The target is an acylglycerol kinase family protein from an unclassified Arthrobacter.

Target sequence: MTTPHRFDTITIIFNPNSTGDAPTLAQELSDELVPALPGTEIRLQPTEHAGHAVDLAQKAASAPNALIVSVSGDGGYNEVVNGVMASGSDDAVCAVLAAGNANDHSRVIGRKPLA

Starting nanobody: QVQLQESGGGLVQAGGSLRLSCAASGSIFRIILAGWYRQAPGKEREQVAGISSSGNTTYADSVKGRFTISRDNDTVYLQMNSLKPEDTAVYYCAALALSLSPPPGLNLYWGQGTQVTVSS

Backbone model:
């Protein structure tokens, strides 16, 4: 099937206290998406403490047609992935964008490829 | 409507090479993240390689040093060298991309898949 998976919500999770580019990249992504996608709910969601991204991602993944974007320079993507997996959602998609140019952890972790 | 189309699959002997291409039909104005995935019979689909808009790449351990993902604005490629029988699978491309095609959106697109068969 070649039909695209469309998203009704996009939640961008980042650590505002990260020493890398994550806060800037998260804001730039939001600034690009909001005017381009007037019918899509864009949520820019900072974390407040270690472990918070798990809860944020789990909640966000429970919305229908959710995309959860983790913007991390420090490995916070594991929390977001774990939260999306814990949600049990069949249609949520997680995308992980590495902050800065030094690390290569960018990937799409979508729903399982079932018929 | 935007669709992804893979090409370049086929039958090759072990040690050989193939180059897969993934082209978007229509105009996709920005790919945020793209990748190649594969599914062998009886196994779950796995990511083989990924590439971000900034050019950052990632690879599955089983293909590092043998496969290279690359892209231009319109096409994502997978160069597969030193192929082994265990690389036999259906290969899919996927892209998270902004589309101007109505309705505009950030969408996840999948190709239909292309068979790669590596004989001993």
């Amino acid at each position: 099937m070649t039909t695209p998976h469309r998203f009704d919500t996009i939640t961008i999770i980042f650590n505002p206290n990260s020493t890398g580019d994550a806060p800037t990249l998260a804001q730039e992504l939001s600034d690009e998406l909001v005017p381009a996608l007037p019918g899509t709910e864009i949520r820019l969601q900072p974390t407040e403490h270690a472990g918070h991204a798990v809860d944020l991602a789990q909640k966000a993944a429970s919305a229908p047609n959710a995309l959860i974007v983790s913007v991390s320079g420090d490995g916070g993507y594991n929390e977001v992935v774990n939260g999306v997996m814990a949600s049990g959602s069949d249609d949520a998609v997680c995308a992980v964008l590495a902050a800065g140019n030094a690390n290569d952890h960018s990937r799409v972790i979508g729903r399982k490829p079932l018929a | 409507q935007v669709q992804l189309q893979e090409s370049g699959g086929g039958l090759v002997q072990a040690g050989g090479s193939l180059r897969l291409s993934c082209a978007a039909s229509g105009s996709i104005f920005r790919i945020i993240l793209a990748g190649w995935y594969r599914q062998a019979p009886g196994k779950e689909r796995e990511q083989v390689a990924g590439i971000s808009s900034s050019g950052n790449t990632t690879y599955a351990d089983s293909v590092k040093g043998r496969f290279t993902i690359s892209r231009d604005n319109d096409t994502v490629y997978l160069q597969m060298n030193s192929l082994k029988p265990e690389d036999t699978a259906v290969y899919y491309c996927a892209a998270l991309a902004l589309s101007l095609s109505p309705p505009p959106g950030l969408n996840l697109y999948w190709g239909q898949g292309t068979q790669v068969t590596v004989s001993s």

All structures and outcomes here are computational predictions about the interface, not measurements.

## Trial 1: Position 56

We begin with N to T at position 56 (numbered sequentially), in CDR2 of a binder that cannot yet be placed reliably on the target. The variant's predicted hold is about the same. Its placement stays uncertain, and the start remains the working design.

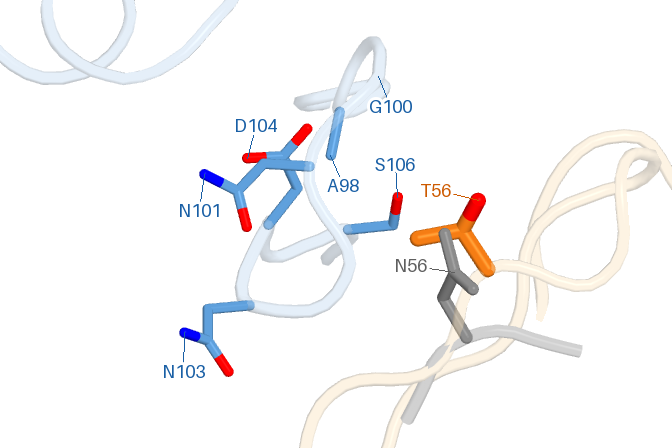
N to T at position 56, old side chain gray and new orange, with target A98, G100, N101 and S106 in blue. These views use one predicted model apiece and draw its polar contacts as dashes; the description keeps to bonds found in a majority of the models.

## Trial 2: Positions 33 and 57

L to K at position 33, in CDR1, comes with T to N at position 57, in CDR2. Predicted affinity roughly equals the working design's. There are still no trustworthy contacts, and neither mutation is kept.

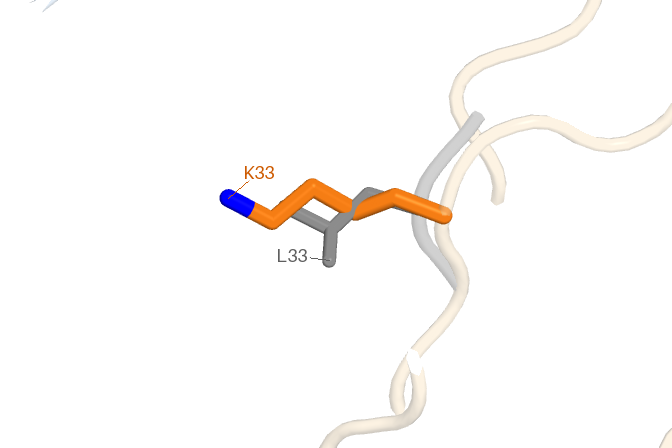
L to K at position 33, with no target residue close enough to draw.

## Trial 3: Position 33

Next is L to Y at position 33. This sequence is predicted to bind more loosely. Without a settled binding mode, the cause is unclear.

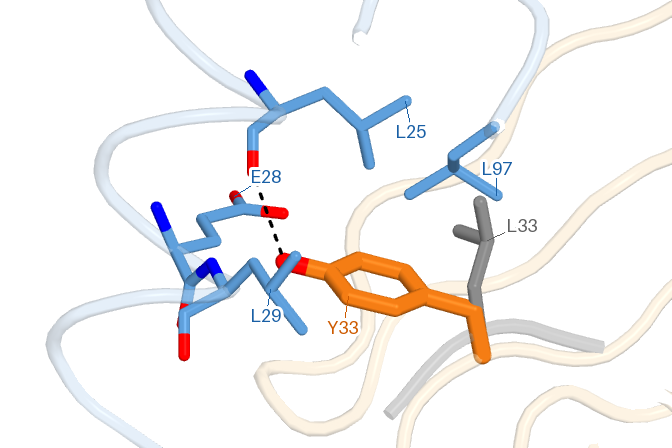
L to Y at position 33, with target L25, E28, L29 and L97.

## Trial 4: Position 58

T to F at position 58 puts an aromatic ring in CDR2. The modelled hold is stronger, and F58 enters the working design. The binder now docks convincingly, with the ring against target R107, plausibly because arginine offers a broad surface for aromatic packing.

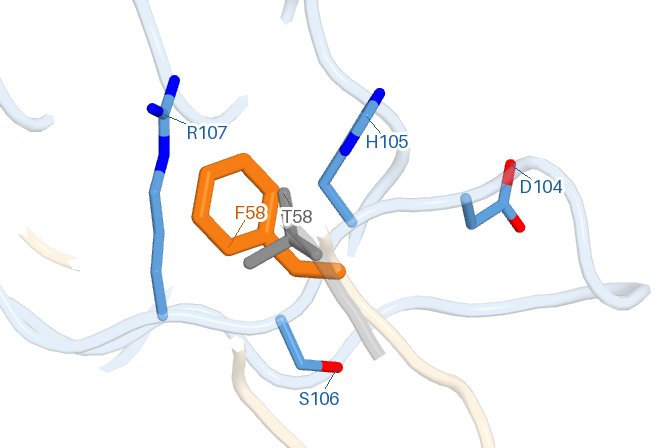
T to F at position 58, with target D104 through R107.

## Trial 5: Position 58

F to N at position 58 replaces the ring lying on target R107. Computed affinity trails the working design's. The docking becomes uncertain again, suggesting that the ring anchors it in a way small polar side chains cannot.

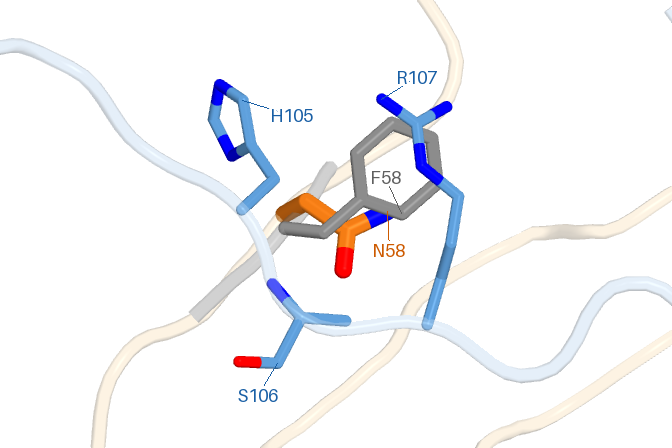
F to N at position 58, with target H105, S106 and R107.

## Trial 6: Position 104

P to G at position 104 changes a CDR3 residue that only grazes target L37. The sequence is expected to bind more loosely. No reliable placement remains; with so little direct contact, proline's contribution may be to stiffen the loop.

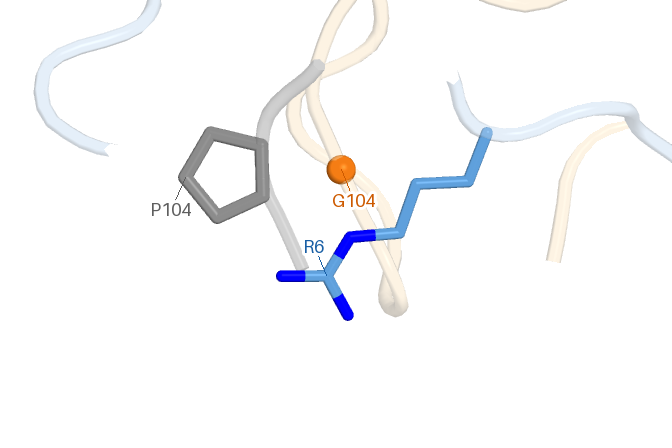
P to G at position 104, with target R6.

## Trial 7: Position 33

L to S at position 33 alters a leucine nestled against target L97, S106, R107 and V108. The predicted hold is much weaker. The binder loses its defined position, probably because serine is too small and polar to cover this patch.

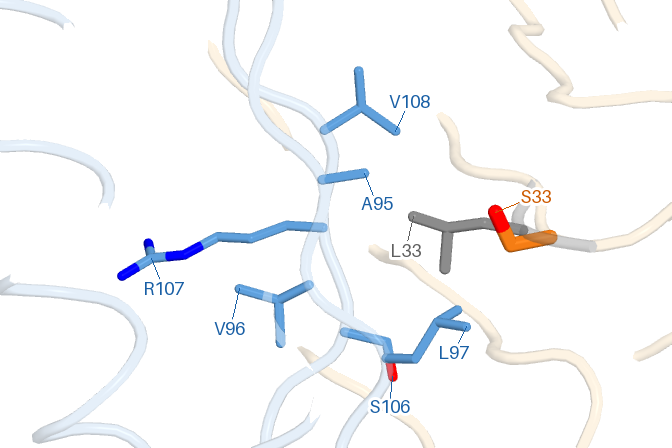
L to S at position 33, overlaid on the earlier complex with target L97, S106, R107 and V108.

## Trial 8: Positions 54 and 56

S to Y at position 54 accompanies N to T at position 56. In CDR2, S54 has no steady partner, while N56 touches target A98 and hydrogen-bonds to its backbone. Predicted affinity exceeds the working design's, and both mutations are kept.

Y54 reaches L25 on a target helix, and T56 rests against target A98. Elsewhere, binder L106 gains target L67, while binder L98 leaves target E32. Tyrosine covering a hydrophobic residue is a plausible explanation, though this trial does not isolate it.

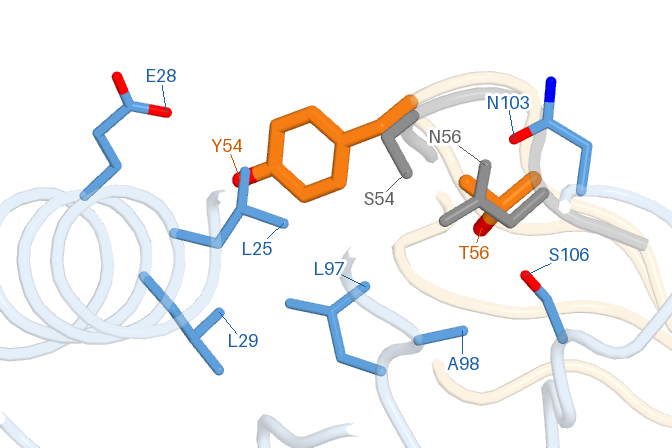
S to Y at position 54 and N to T at position 56, with target L25, L97, A98 and S106.

## Trial 9: Position 32

I to W at position 32 enlarges a CDR1 residue touching target L29. The sequence is modelled as binding more loosely. Tryptophan keeps that contact and adds target E32, so the contacts alone do not explain the loss.

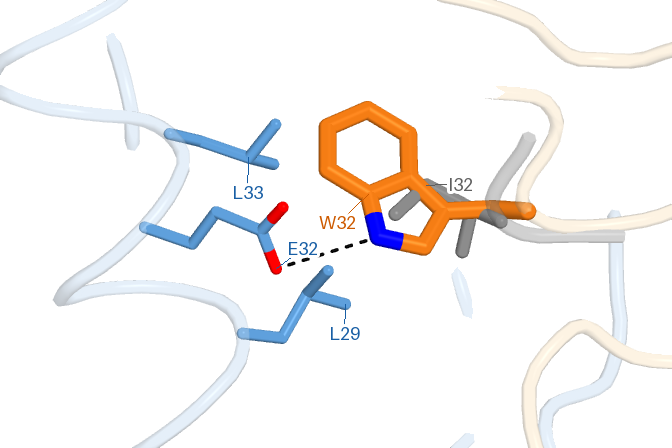
I to W at position 32, with target L29, E32 and L33.

## Trial 10: Position 98

L to K at position 98 puts a charge where CDR3 meets target A36 and L37. The computed hold is far weaker. The complex is no longer well defined, likely reflecting the cost of burying lysine against nonpolar side chains.

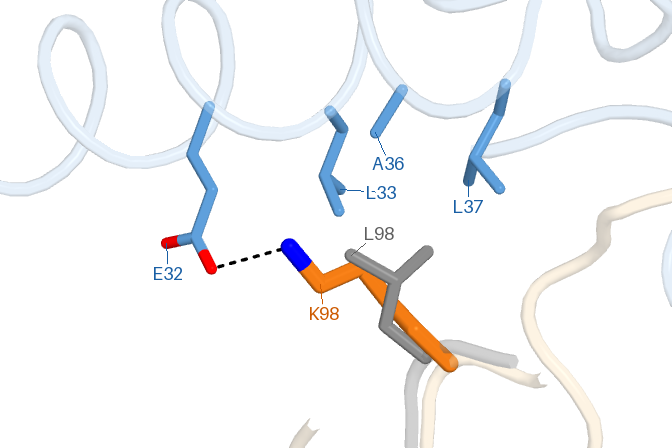
L to K at position 98, with target E32, L33, A36 and L37.

## Trial 11: Position 30

R to K at position 30 changes the CDR1 residue salt-bridged to target E32. Predicted affinity surpasses the working design's, so K30 stays. The bridge and packing persist, and framework Q3 now touches target M1. Lysine may suit the geometry better, but its own contacts show no clear reason.

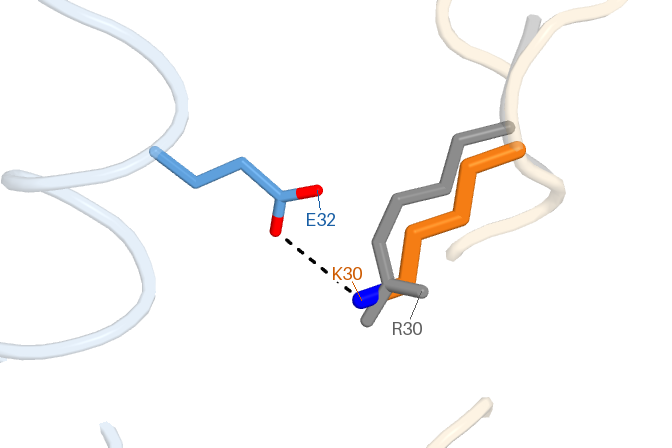
R to K at position 30, with target E32.

## Trial 12: Position 33

L to P at position 33 replaces the leucine now contacting target A95, L97, R107 and V108. This sequence is predicted to bind far more loosely. The binder shifts, setting proline against target E32, V108 and I109. Binder Q3 loses target M1, Y54 loses target L97, and T56 loses its hydrogen bond to target A98. Proline probably distorts the backbone as well as removing leucine's reach.

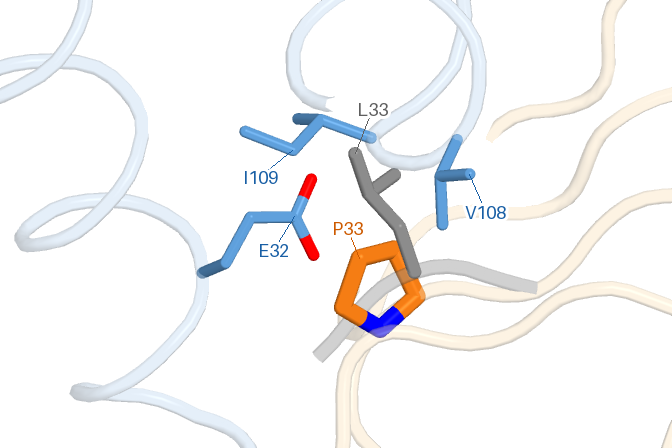
L to P at position 33, with the old binder overlaid on the new pose beside target E32, V108 and I109.

## Trial 13: Position 99

S to D at position 99 changes a CDR3 residue with no consistent target contact. The modelled hold is stronger, and D99 is carried forward. Aspartate finds no steady partner either, but neighbouring L98 trades target A36 for E32, hinting at an indirect effect on loop shape.

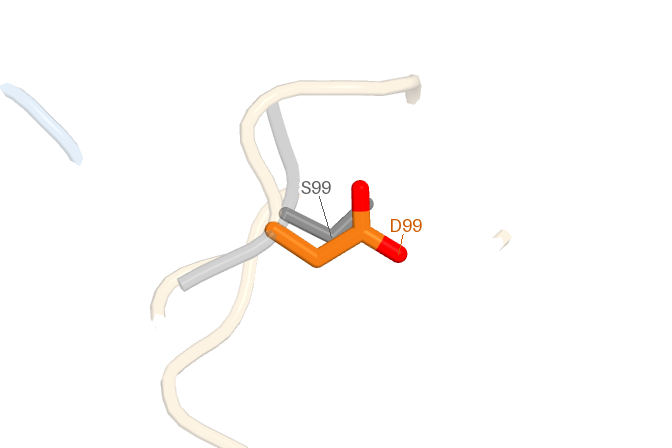
S to D at position 99, with no target residue within drawing distance.

## Trial 14: Positions 96 and 106

L to I at position 96 is paired with L to S at position 106. Both CDR3 leucines touch target L67, and L106 also meets target I10 and L33. Computed affinity falls far below the working design's.

I96 keeps target L67 and adds V108, while serine exchanges the hydrophobic contacts for a backbone hydrogen bond with target F7. Other hydrogen bonds appear, but binder L108 loses target H5 and F7. I suspect the lost packing at position 106, although the mutations cannot be separated here.

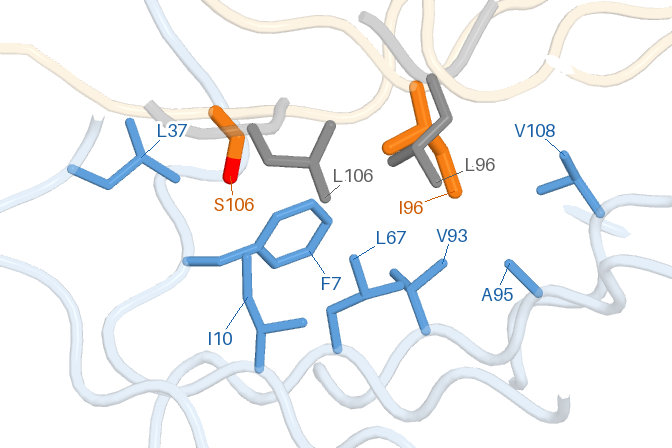
L to I at position 96 and L to S at position 106, with target F7, I10, L67 and V108.

## Trial 15: Position 98

L to F at position 98 enlarges the side chain against target E32, L33 and L37. The sequence is expected to bind much more loosely. The ring adds target A36, and binder F58 gains target D104, but binder L106 loses target L67. The extra bulk may lever CDR3 out of place.

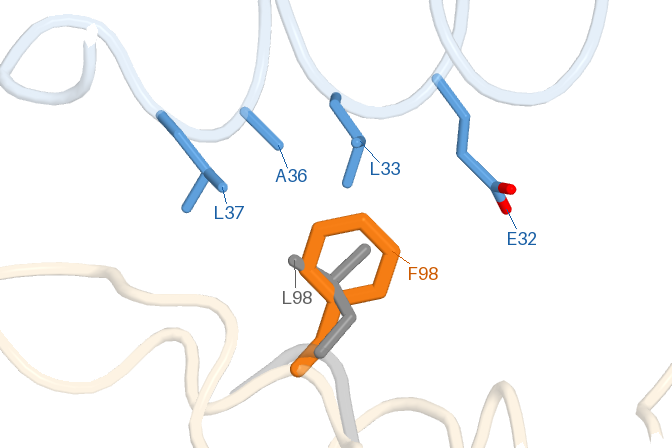
L to F at position 98, with target E32, L33, A36 and L37.

## Trial 16: Position 56

T to N at position 56 reverts a threonine now hydrogen-bonded to target S106 and the A98 backbone. The predicted hold is essentially unchanged, and T56 stays. Asparagine still touches target A98 and bonds to the G100 backbone instead, apparently an even trade.

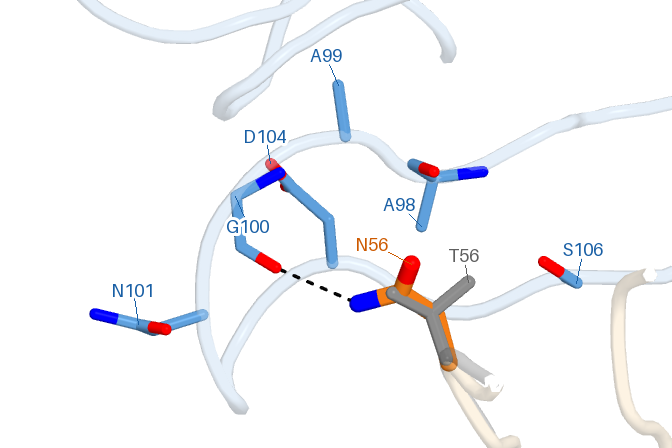
T to N at position 56, with target A98, G100 and S106.

## Trial 17: Position 108

L to F at position 108 alters a CDR3 residue that pairs its backbone with target H5 and lies against target F7 and V108. Modelled affinity trails the working design's by a wide margin. Phenylalanine keeps these contacts and reaches target L114, but binder L106 loses target L33, and framework W110 loses its hydrogen bond to target T2. The ring seems to fit at its neighbours' expense.

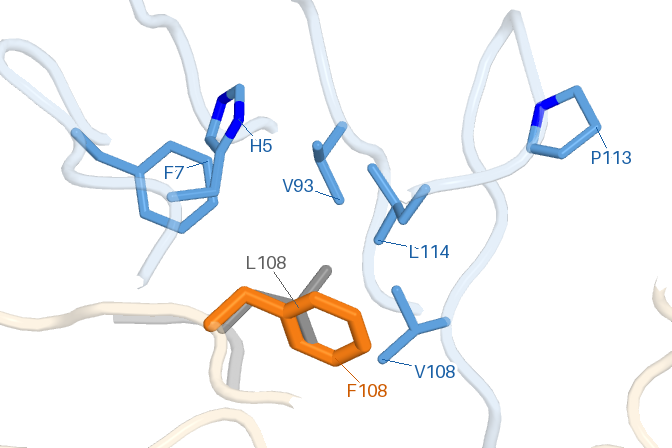
L to F at position 108, with target H5, F7, V108 and L114.

## Trial 18: Positions 56 and 58

T to N at position 56 returns alongside F to V at position 58. T56 bonds to target A98 and S106, while F58 spans target H105 through R107. The sequence is predicted to bind more loosely. N56 retains the A98 bond, and valine touches target R107 and V108 but misses H105 and S106. Since N56 alone is neutral, losing the broad ring is the likely cause.

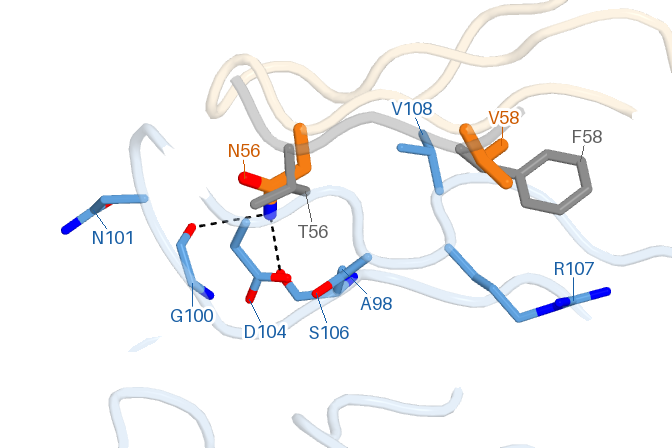
T to N at position 56 and F to V at position 58, with target A98, S106, R107 and V108.

## Trial 19: Position 96

L to F at position 96 replaces a CDR3 leucine resting on target L67. The computed hold is much weaker. No dependable docking survives, perhaps because the ring cannot fit against this target strand.

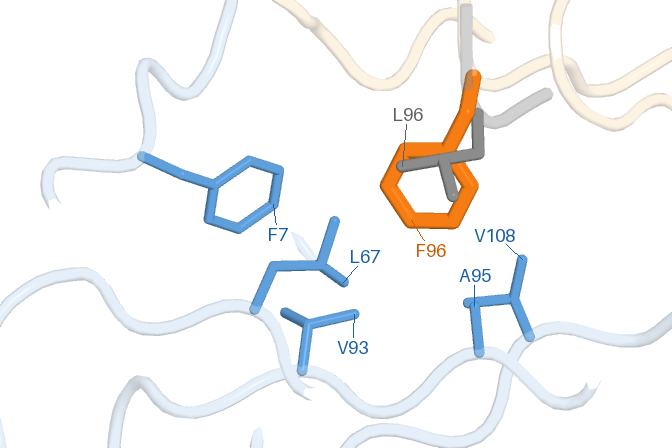
L to F at position 96, with target F7, L67, V93, A95 and V108.

## What this target wants

The best design comes from trial 13 and carries K30, Y54, T56, F58 and D99. Its interface is confidently modelled, and its predicted binding is far better than the start's.

Final sequence: QVQLQESGGGLVQAGGSLRLSCAASGSIFKIILAGWYRQAPGKEREQVAGISSYGTTFYADSVKGRFTISRDNDTVYLQMNSLKPEDTAVYYCAALALDLSPPPGLNLYWGQGTQVTVSS

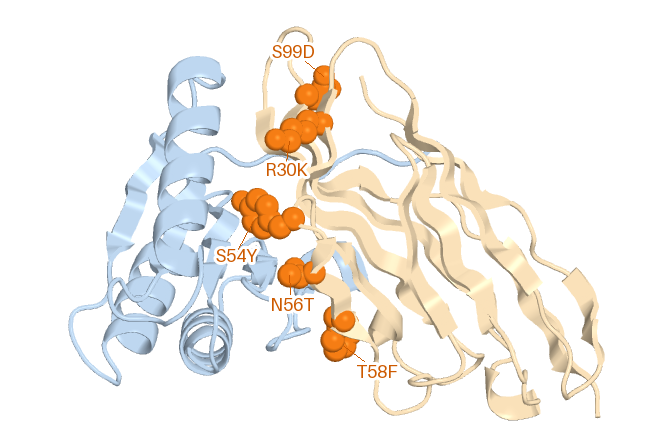
The final complex, target pale blue and binder pale orange, with side chains that differ from the start as orange spheres.

The predictions favor leucine-sized hydrophobic side chains at the core: binder L33 against target L97 and V108, L96 and L106 around target L67, L98 against target L33 and L37, and L108 against target F7.

Around that core, they favor an aromatic at position 58 across target H105 through R107, lysine at 30 opposite target E32, and probably tyrosine at 54 on target L25. Position 56 accepts either threonine or asparagine as a hydrogen-bond partner. Binder D99 and P104 are preferred despite little contact, possibly for shaping CDR3.

They disfavor serine or proline at position 33, lysine at 98, smaller side chains at 58 and, tentatively, serine at 106. They also argue against the larger aromatics tried at 32, 33, 96, 98 and 108: even where a ring touches more of the target, predicted binding is weaker.